# A minibinder for the regulator of autolytic activity from Stappiaceae

The target is the regulator of autolytic activity from Stappiaceae.

Target sequence: MSEKSAVSEAAEITLDSQLCFALYSASNTIDQYYRPLLEQHDLTYAQYIVLMALAEKDNVSITSLANRLGLSKATMTPLLRRLEGRNLLRREMAEGDERQKFIHLTPEGRELWSESCKVTDKVFEKTELTPDEAATLVALCKRITRS

Starting binder sequence: PLTREEATEVLSRMARLVEAGDDAGAREIFEALSPEDREAVADVTLAAMVAVEGNPEYHPIYQRAYDIIDDVLYGQ

All structures and effects here are computed rather than measured, each effect coming from a comparison of modelled interfaces.

## Helix 3 and the loop that follows it

The first variant, V50->L in helix 3 of the binder, reduces predicted binding. Valine rests against target A46 and L71, and leucine meets the same residues without finding a new partner. The contacts alone do not explain the loss, though the site may have little room for the extra carbon. The starting design remains the baseline, the best design so far and the one on which the next mutation is made.

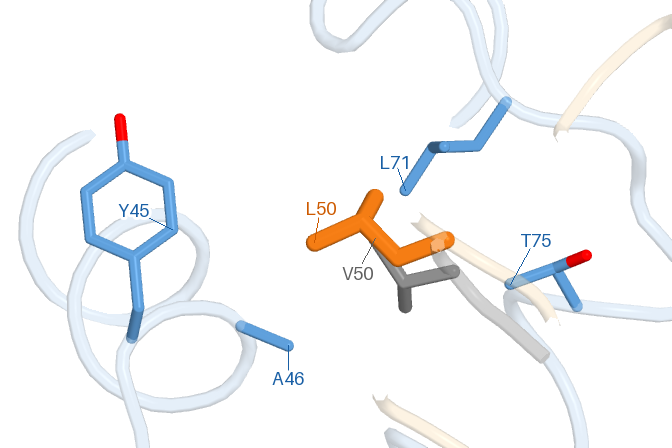
V50->L is shown with the old side chain in gray, the new one in orange, and target Y45, A46, L71 and T75 in blue. Here and below, any dashes link polar atoms that lie close in one sampled model; some don't hold up in repeat predictions, and the text doesn't count them.

With E39->R, also in binder helix 3, predicted affinity decreases sharply. The glutamate forms a salt bridge with target R82, whereas the arginine variant cannot be placed reliably on the target. A likely reason is that the mutation turns an attraction into a repulsion between positive charges. The baseline keeps E39.

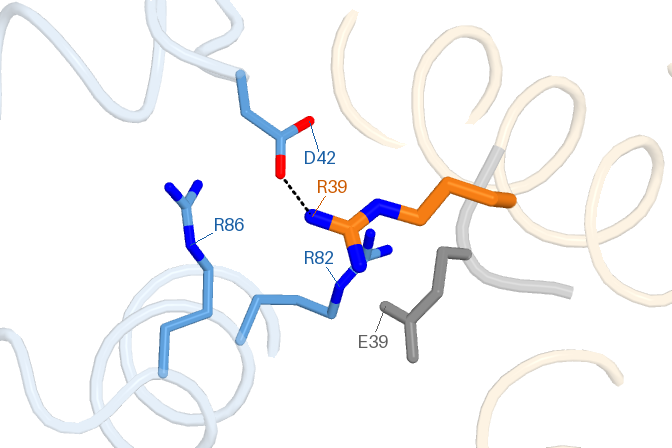
E39->R is shown beside target D42, R82 and R86.

E53->A, in the binder loop after helix 3, is predicted to be very harmful. The glutamate lies against target L71 and S72 and forms hydrogen bonds with the S72 backbone and the side chains of S72 and T75. Alanine's methyl group can make none of these bonds, and no dependable model of the complex emerges. This suggests that E53 anchors the loop, and it stays.

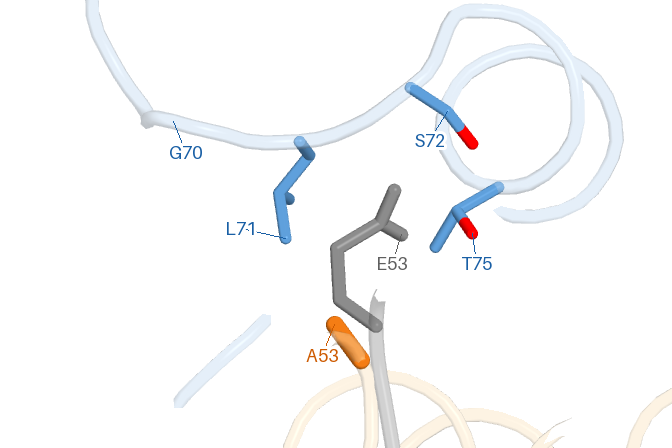
E53->A appears with target G70, L71, S72 and T75.

Back in helix 3, A42->S is expected to hurt binding and is dropped. The alanine only grazes target R82, and serine has no lasting contact with the target. So small a contact explains little, but serine favors helices less than alanine does, and its hydroxyl gains no partner across the interface to offset that cost.

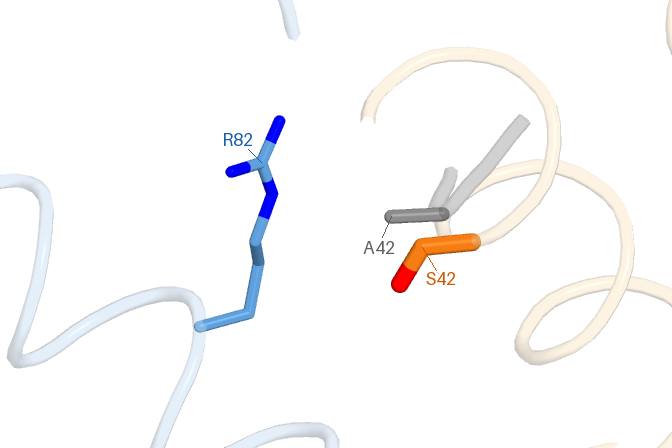
A42->S is drawn next to target R82.

Farther along helix 3, A47->D improves predicted binding. Alanine makes no consistent contact here, while aspartate sits against target T44, hydrogen bonds to it, and also bonds to the backbone of target A46. A short carboxylate is well suited to accepting hydrogen bonds from a hydroxyl and a backbone amide, which probably accounts for the gain. D47 becomes part of the baseline.

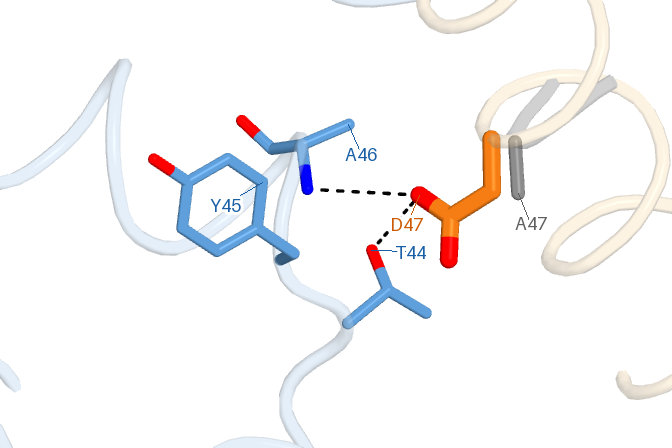
A47->D is shown with target T44, Y45 and A46.

## The surface around target L71, T75 and P78

Shortening a helix 3 side chain with M49->A decreases predicted affinity. Methionine leans on target T75, and alanine no longer reaches the target. Binder Q63 picks up a contact with target A74, but this apparently does not replace what the long, flexible methionine provides in covering the threonine. M49 is retained.

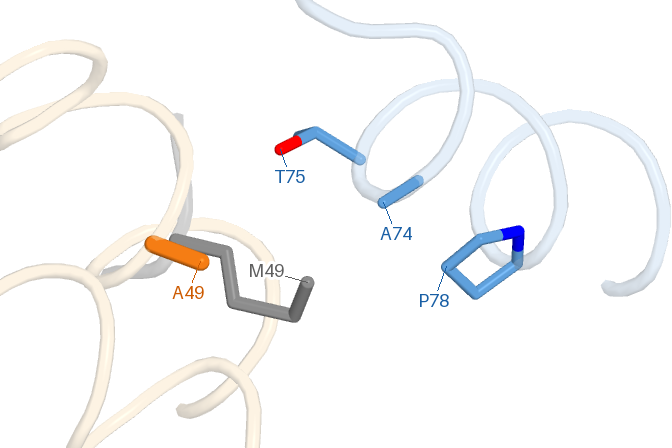
M49->A is seen alongside target A74, T75 and P78.

In binder helix 4, Y66->F is predicted to be harmful. Both rings lie against target P78, a common pairing of aromatic side chain and proline, so the contacts offer no explanation. The missing hydroxyl may matter for the ring's exposure to water or its position within the binder. The baseline keeps the tyrosine.

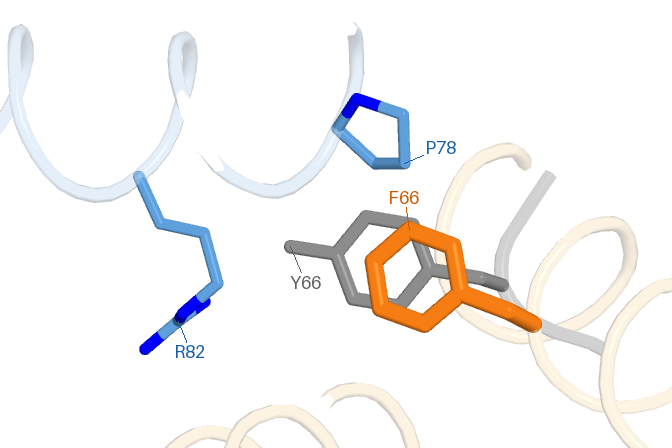
Y66->F is shown near target P78 and R82.

V50->Y puts an aromatic ring on helix 3, and predicted binding is reduced. Tyrosine keeps valine's contacts with target A46 and L71 and extends to Y45 and I49, so touching more of the target is not in itself an advantage. Since leucine also fares worse than valine, the site seems to prefer a compact side chain, perhaps because bulk keeps the helix from seating closely. V50 stays.

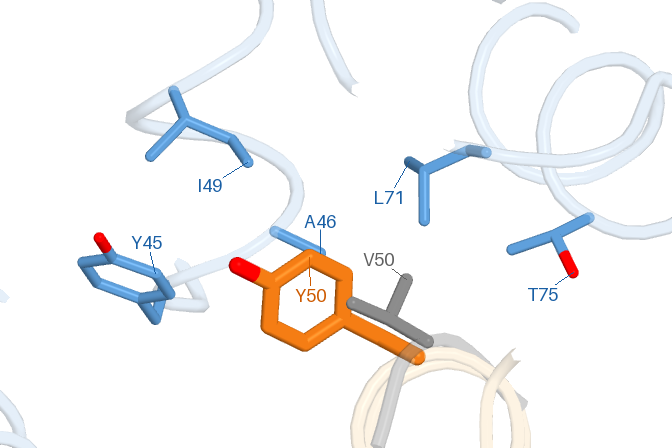
V50->Y appears among target Y45, A46, I49, L71 and T75.

The loop mutation E53->N greatly reduces predicted binding and is not kept. Asparagine still touches target L71 and hydrogen bonds to T75 and to the side chain and backbone of S72. It adds a bond to the G70 backbone, though it no longer packs against S72. These modest differences hardly account for so large a loss. One inference is that the site needs the reach and charge of glutamate, since a carboxylate generally accepts stronger hydrogen bonds than a neutral amide.

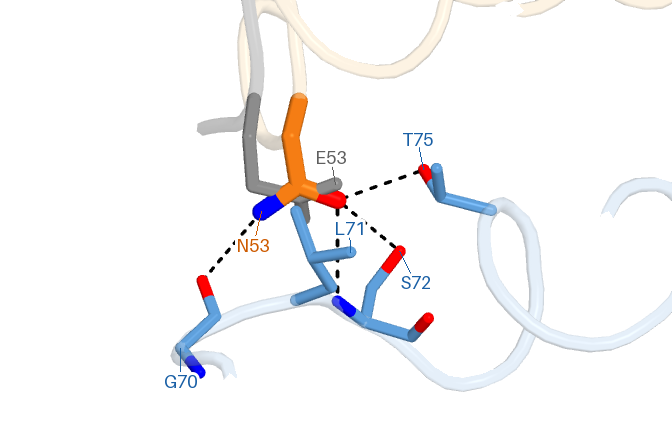
E53->N is drawn with target G70, L71, S72 and T75.

## Acidic side chains facing target R82, S72 and R81

E39->D, in binder helix 3, leaves predicted binding essentially unchanged. Glutamate has a salt bridge and a backbone hydrogen bond with target R82. Aspartate gives up that hydrogen bond, but rests against the arginine and keeps the salt bridge. Taken with the arginine variant, this suggests that charge matters more than length at this position. With nothing gained, the baseline retains E39.

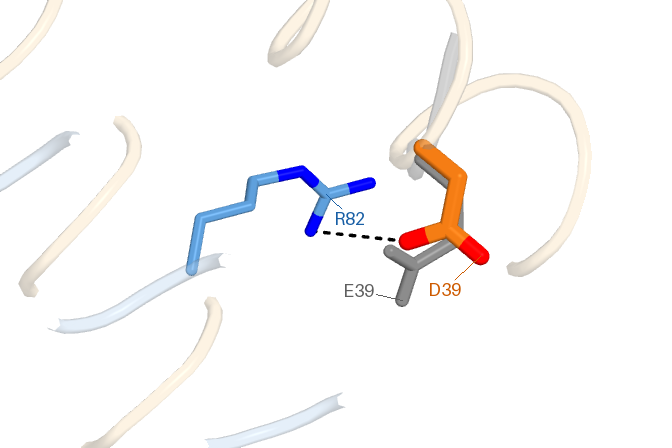
E39->D is shown facing target R82.

With E53->F in the binder loop, predicted affinity decreases steeply. Glutamate's hydrogen bonds to target S72 and T75 are impossible for a phenyl ring, and the variant's placement on the target becomes uncertain. Alanine, asparagine and phenylalanine all fall far short, which points to a specific need for the carboxylate that hydrophobic bulk near target L71 cannot meet. E53 remains.

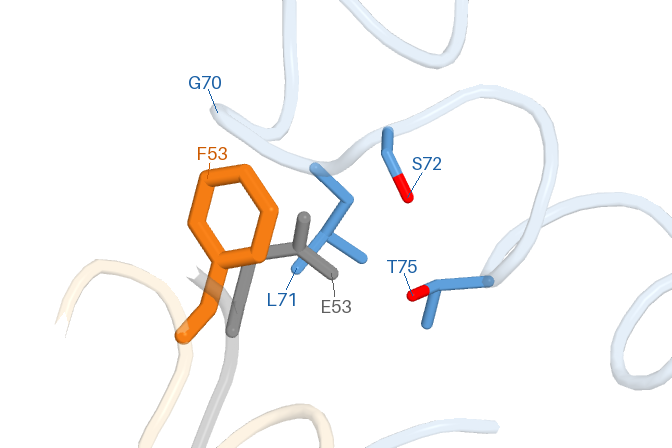
E53->F is seen beside target G70, L71, S72 and T75.

On helix 4, D70->Q is predicted to be harmless, though it brings no clear benefit. Aspartate touches target R81 and forms a salt bridge with it, while glutamine keeps the contact without the charge. This salt bridge therefore seems dispensable when a polar side chain takes its place. The baseline continues with D70.

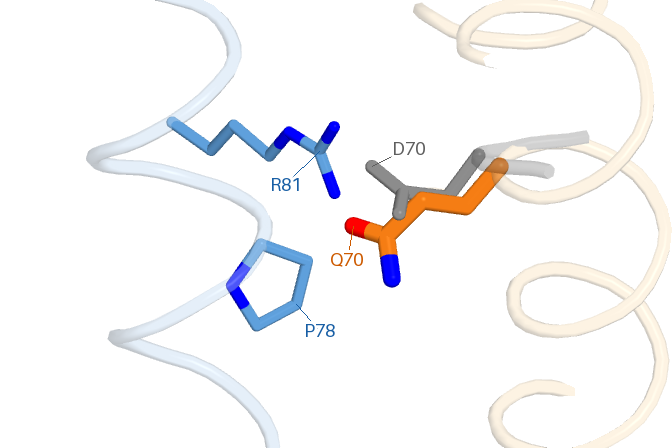
D70->Q appears with target P78 and R81.

## Positions near target D31, R82 and R35

A51->K, late in helix 3, is expected to help binding. Alanine has no persistent partner, whereas lysine reaches far enough to brush target N28 and D31. Elsewhere, binder D47 loses its hydrogen bond to target T44, and binder D70 stops packing against target R81. The new contacts are faint, but attraction between the lysine and the acidic D31 is a plausible source of the gain. K51 joins D47 in the baseline.

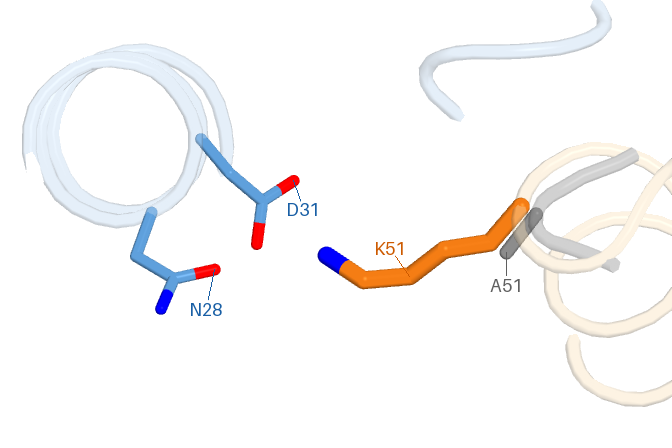
A51->K is shown with target N28 and D31.

The helix 4 mutation L73->Q reduces predicted binding. Leucine makes only glancing contact with target R82, and glutamine makes none that lasts. Binder A42 also loses its contact with R82, so the leucine may work indirectly, supporting the binder's hydrophobic packing around that arginine. L73 is kept.

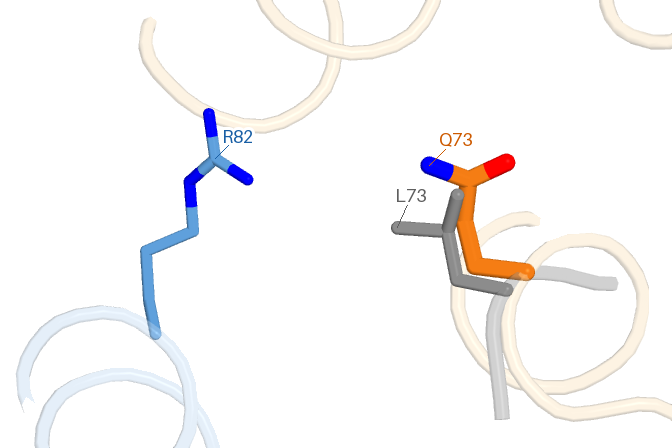
L73->Q is drawn near target R82.

With R4->Y in binder helix 1, predicted affinity increases. In the baseline, the arginine lies against target E39 and hydrogen bonds to the backbone of target L43. Tyrosine settles against target R35 instead, while binder Y74 gains a hydrogen bond to target R82 and binder A42 loses its packing there.

An aromatic ring can lie along an arginine without charge repulsion, and in the starting design binder R4 sits close to the like charge of target R35. Relief of that mismatch may contribute, as may the shifts around R82. Y4 is carried forward with D47 and K51.

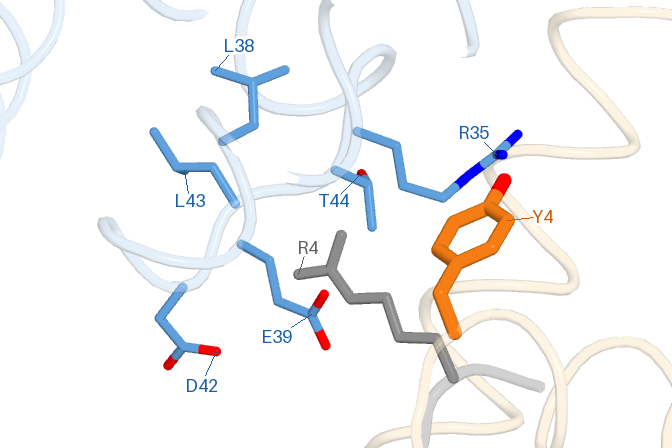
R4->Y is shown among target R35, L38, E39, D42, L43 and T44.

At the same position, Y4->E is expected to hurt binding badly. Glutamate keeps tyrosine's contact with target R35 and even adds a salt bridge, so the contacts do not explain the result. Tyrosine outperforms both a positive and a negative residue here, which suggests that a broad, uncharged surface is worth more than charge pairing. The baseline holds on to Y4.

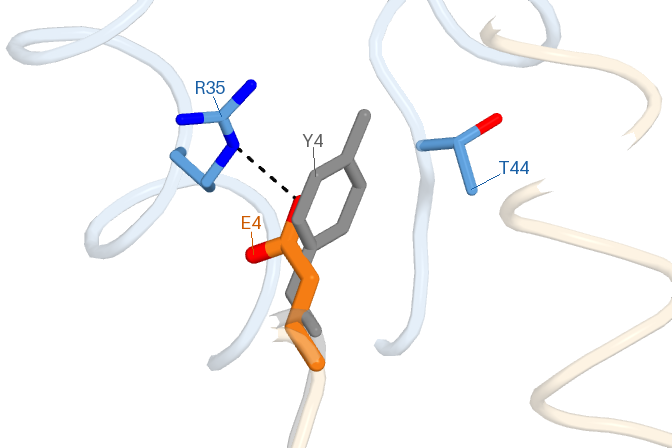
Y4->E appears beside target R35 and T44.

## Charged positions on helices 3 and 4

D43->E lengthens an acidic side chain in binder helix 3, and predicted binding is greatly reduced. Both residues hydrogen bond to target Q47 and form a salt bridge with target R82, and glutamate also presses against that arginine. No lost contact accounts for the drop. The extra methylene may crowd the interface or force a strained conformation, in contrast to binder position 39, where either acid serves. D43 stays.

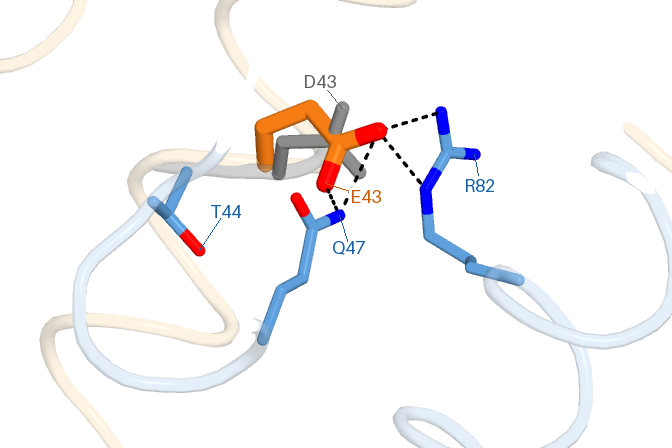
D43->E is drawn with target T44, Q47 and R82.

K51->V, in the same helix, is predicted to be harmful. In the current baseline, the lysine hydrogen bonds to target N28 and forms a salt bridge with target D31. Valine, like the original alanine, has no stable contact with the target. This supports the idea that the position benefits from a long side chain with a positive tip, and K51 is retained.

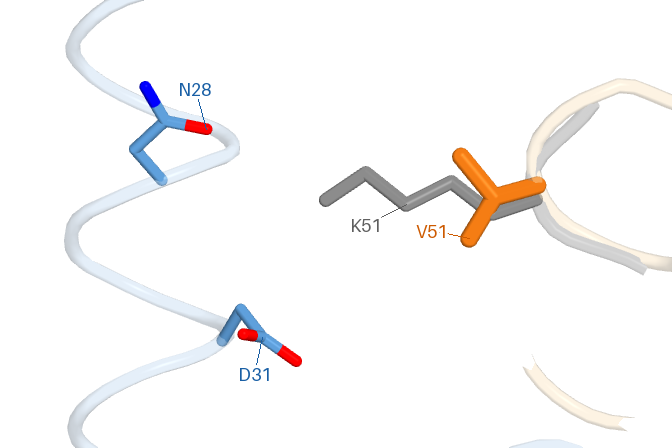
K51->V is seen next to target N28 and D31.

On helix 4, D70->L decreases predicted affinity and is not adopted. Aspartate's salt bridge with target R81 gives way to a marginal contact, and binder Y74 loses both its packing against R81 and its hydrogen bond to target R82. Glutamine is tolerated here, albeit on an earlier baseline, so the cost probably comes from lost polarity or from disturbing Y74 more than from lost charge.

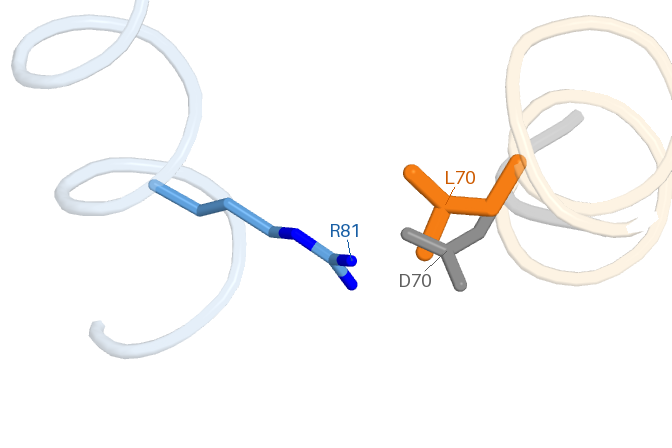
D70->L is shown facing target R81.

## The interface as a whole

The best design carries R4->Y, A47->D and A51->K. Its predicted binding is greatly improved over that of the starting design, and its interface is modelled with confidence.

Final binder sequence: PLTYEEATEVLSRMARLVEAGDDAGAREIFEALSPEDREAVADVTLDAMVKVEGNPEYHPIYQRAYDIIDDVLYGQ

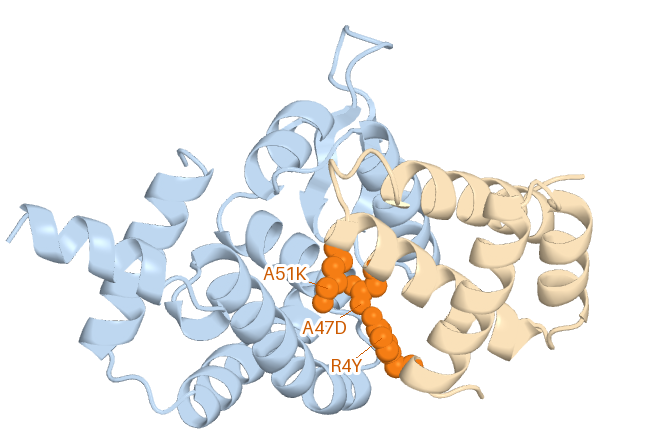
The whole final complex is shown with the target in pale blue, the binder in pale orange, and the side chains that differ from the start as orange spheres.

The predictions favor a binder with precisely placed acids. The most sensitive are a glutamate at binder position 53, hydrogen bonded to target S72 and T75, and an aspartate at 43, engaging target Q47 and R82. Position 39 also calls for a negative charge toward R82, but accepts either length. An aspartate at 47 adds contacts with target T44 and the A46 backbone, and a lysine at 51 extends the interface to target N28 and D31. At position 70, facing target R81, aspartate and glutamine do about equally well.

For packing, the predictions favor a compact valine at binder position 50 against target A46 and L71, methionine at 49 against target T75, and tyrosines at 4 and 66 against target R35 and P78, respectively. Binder A42 and L73 do better than the polar replacements tried, despite little direct contact. Binder E5, L46, H59 and Y74 also meet the target, but their preferences are untested.

The changes to avoid, on these predictions, are replacing binder E53, lengthening D43, reversing the charge at 39 and putting a charge, especially a negative one, at 4. Smaller penalties follow from enlarging V50, trimming M49, removing the hydroxyl of Y66, or placing a nonpolar side chain at 51 or 70. The modelled gains come from giving unused alanines polar side chains that reach complementary target groups, and from setting an uncharged ring beside a target arginine.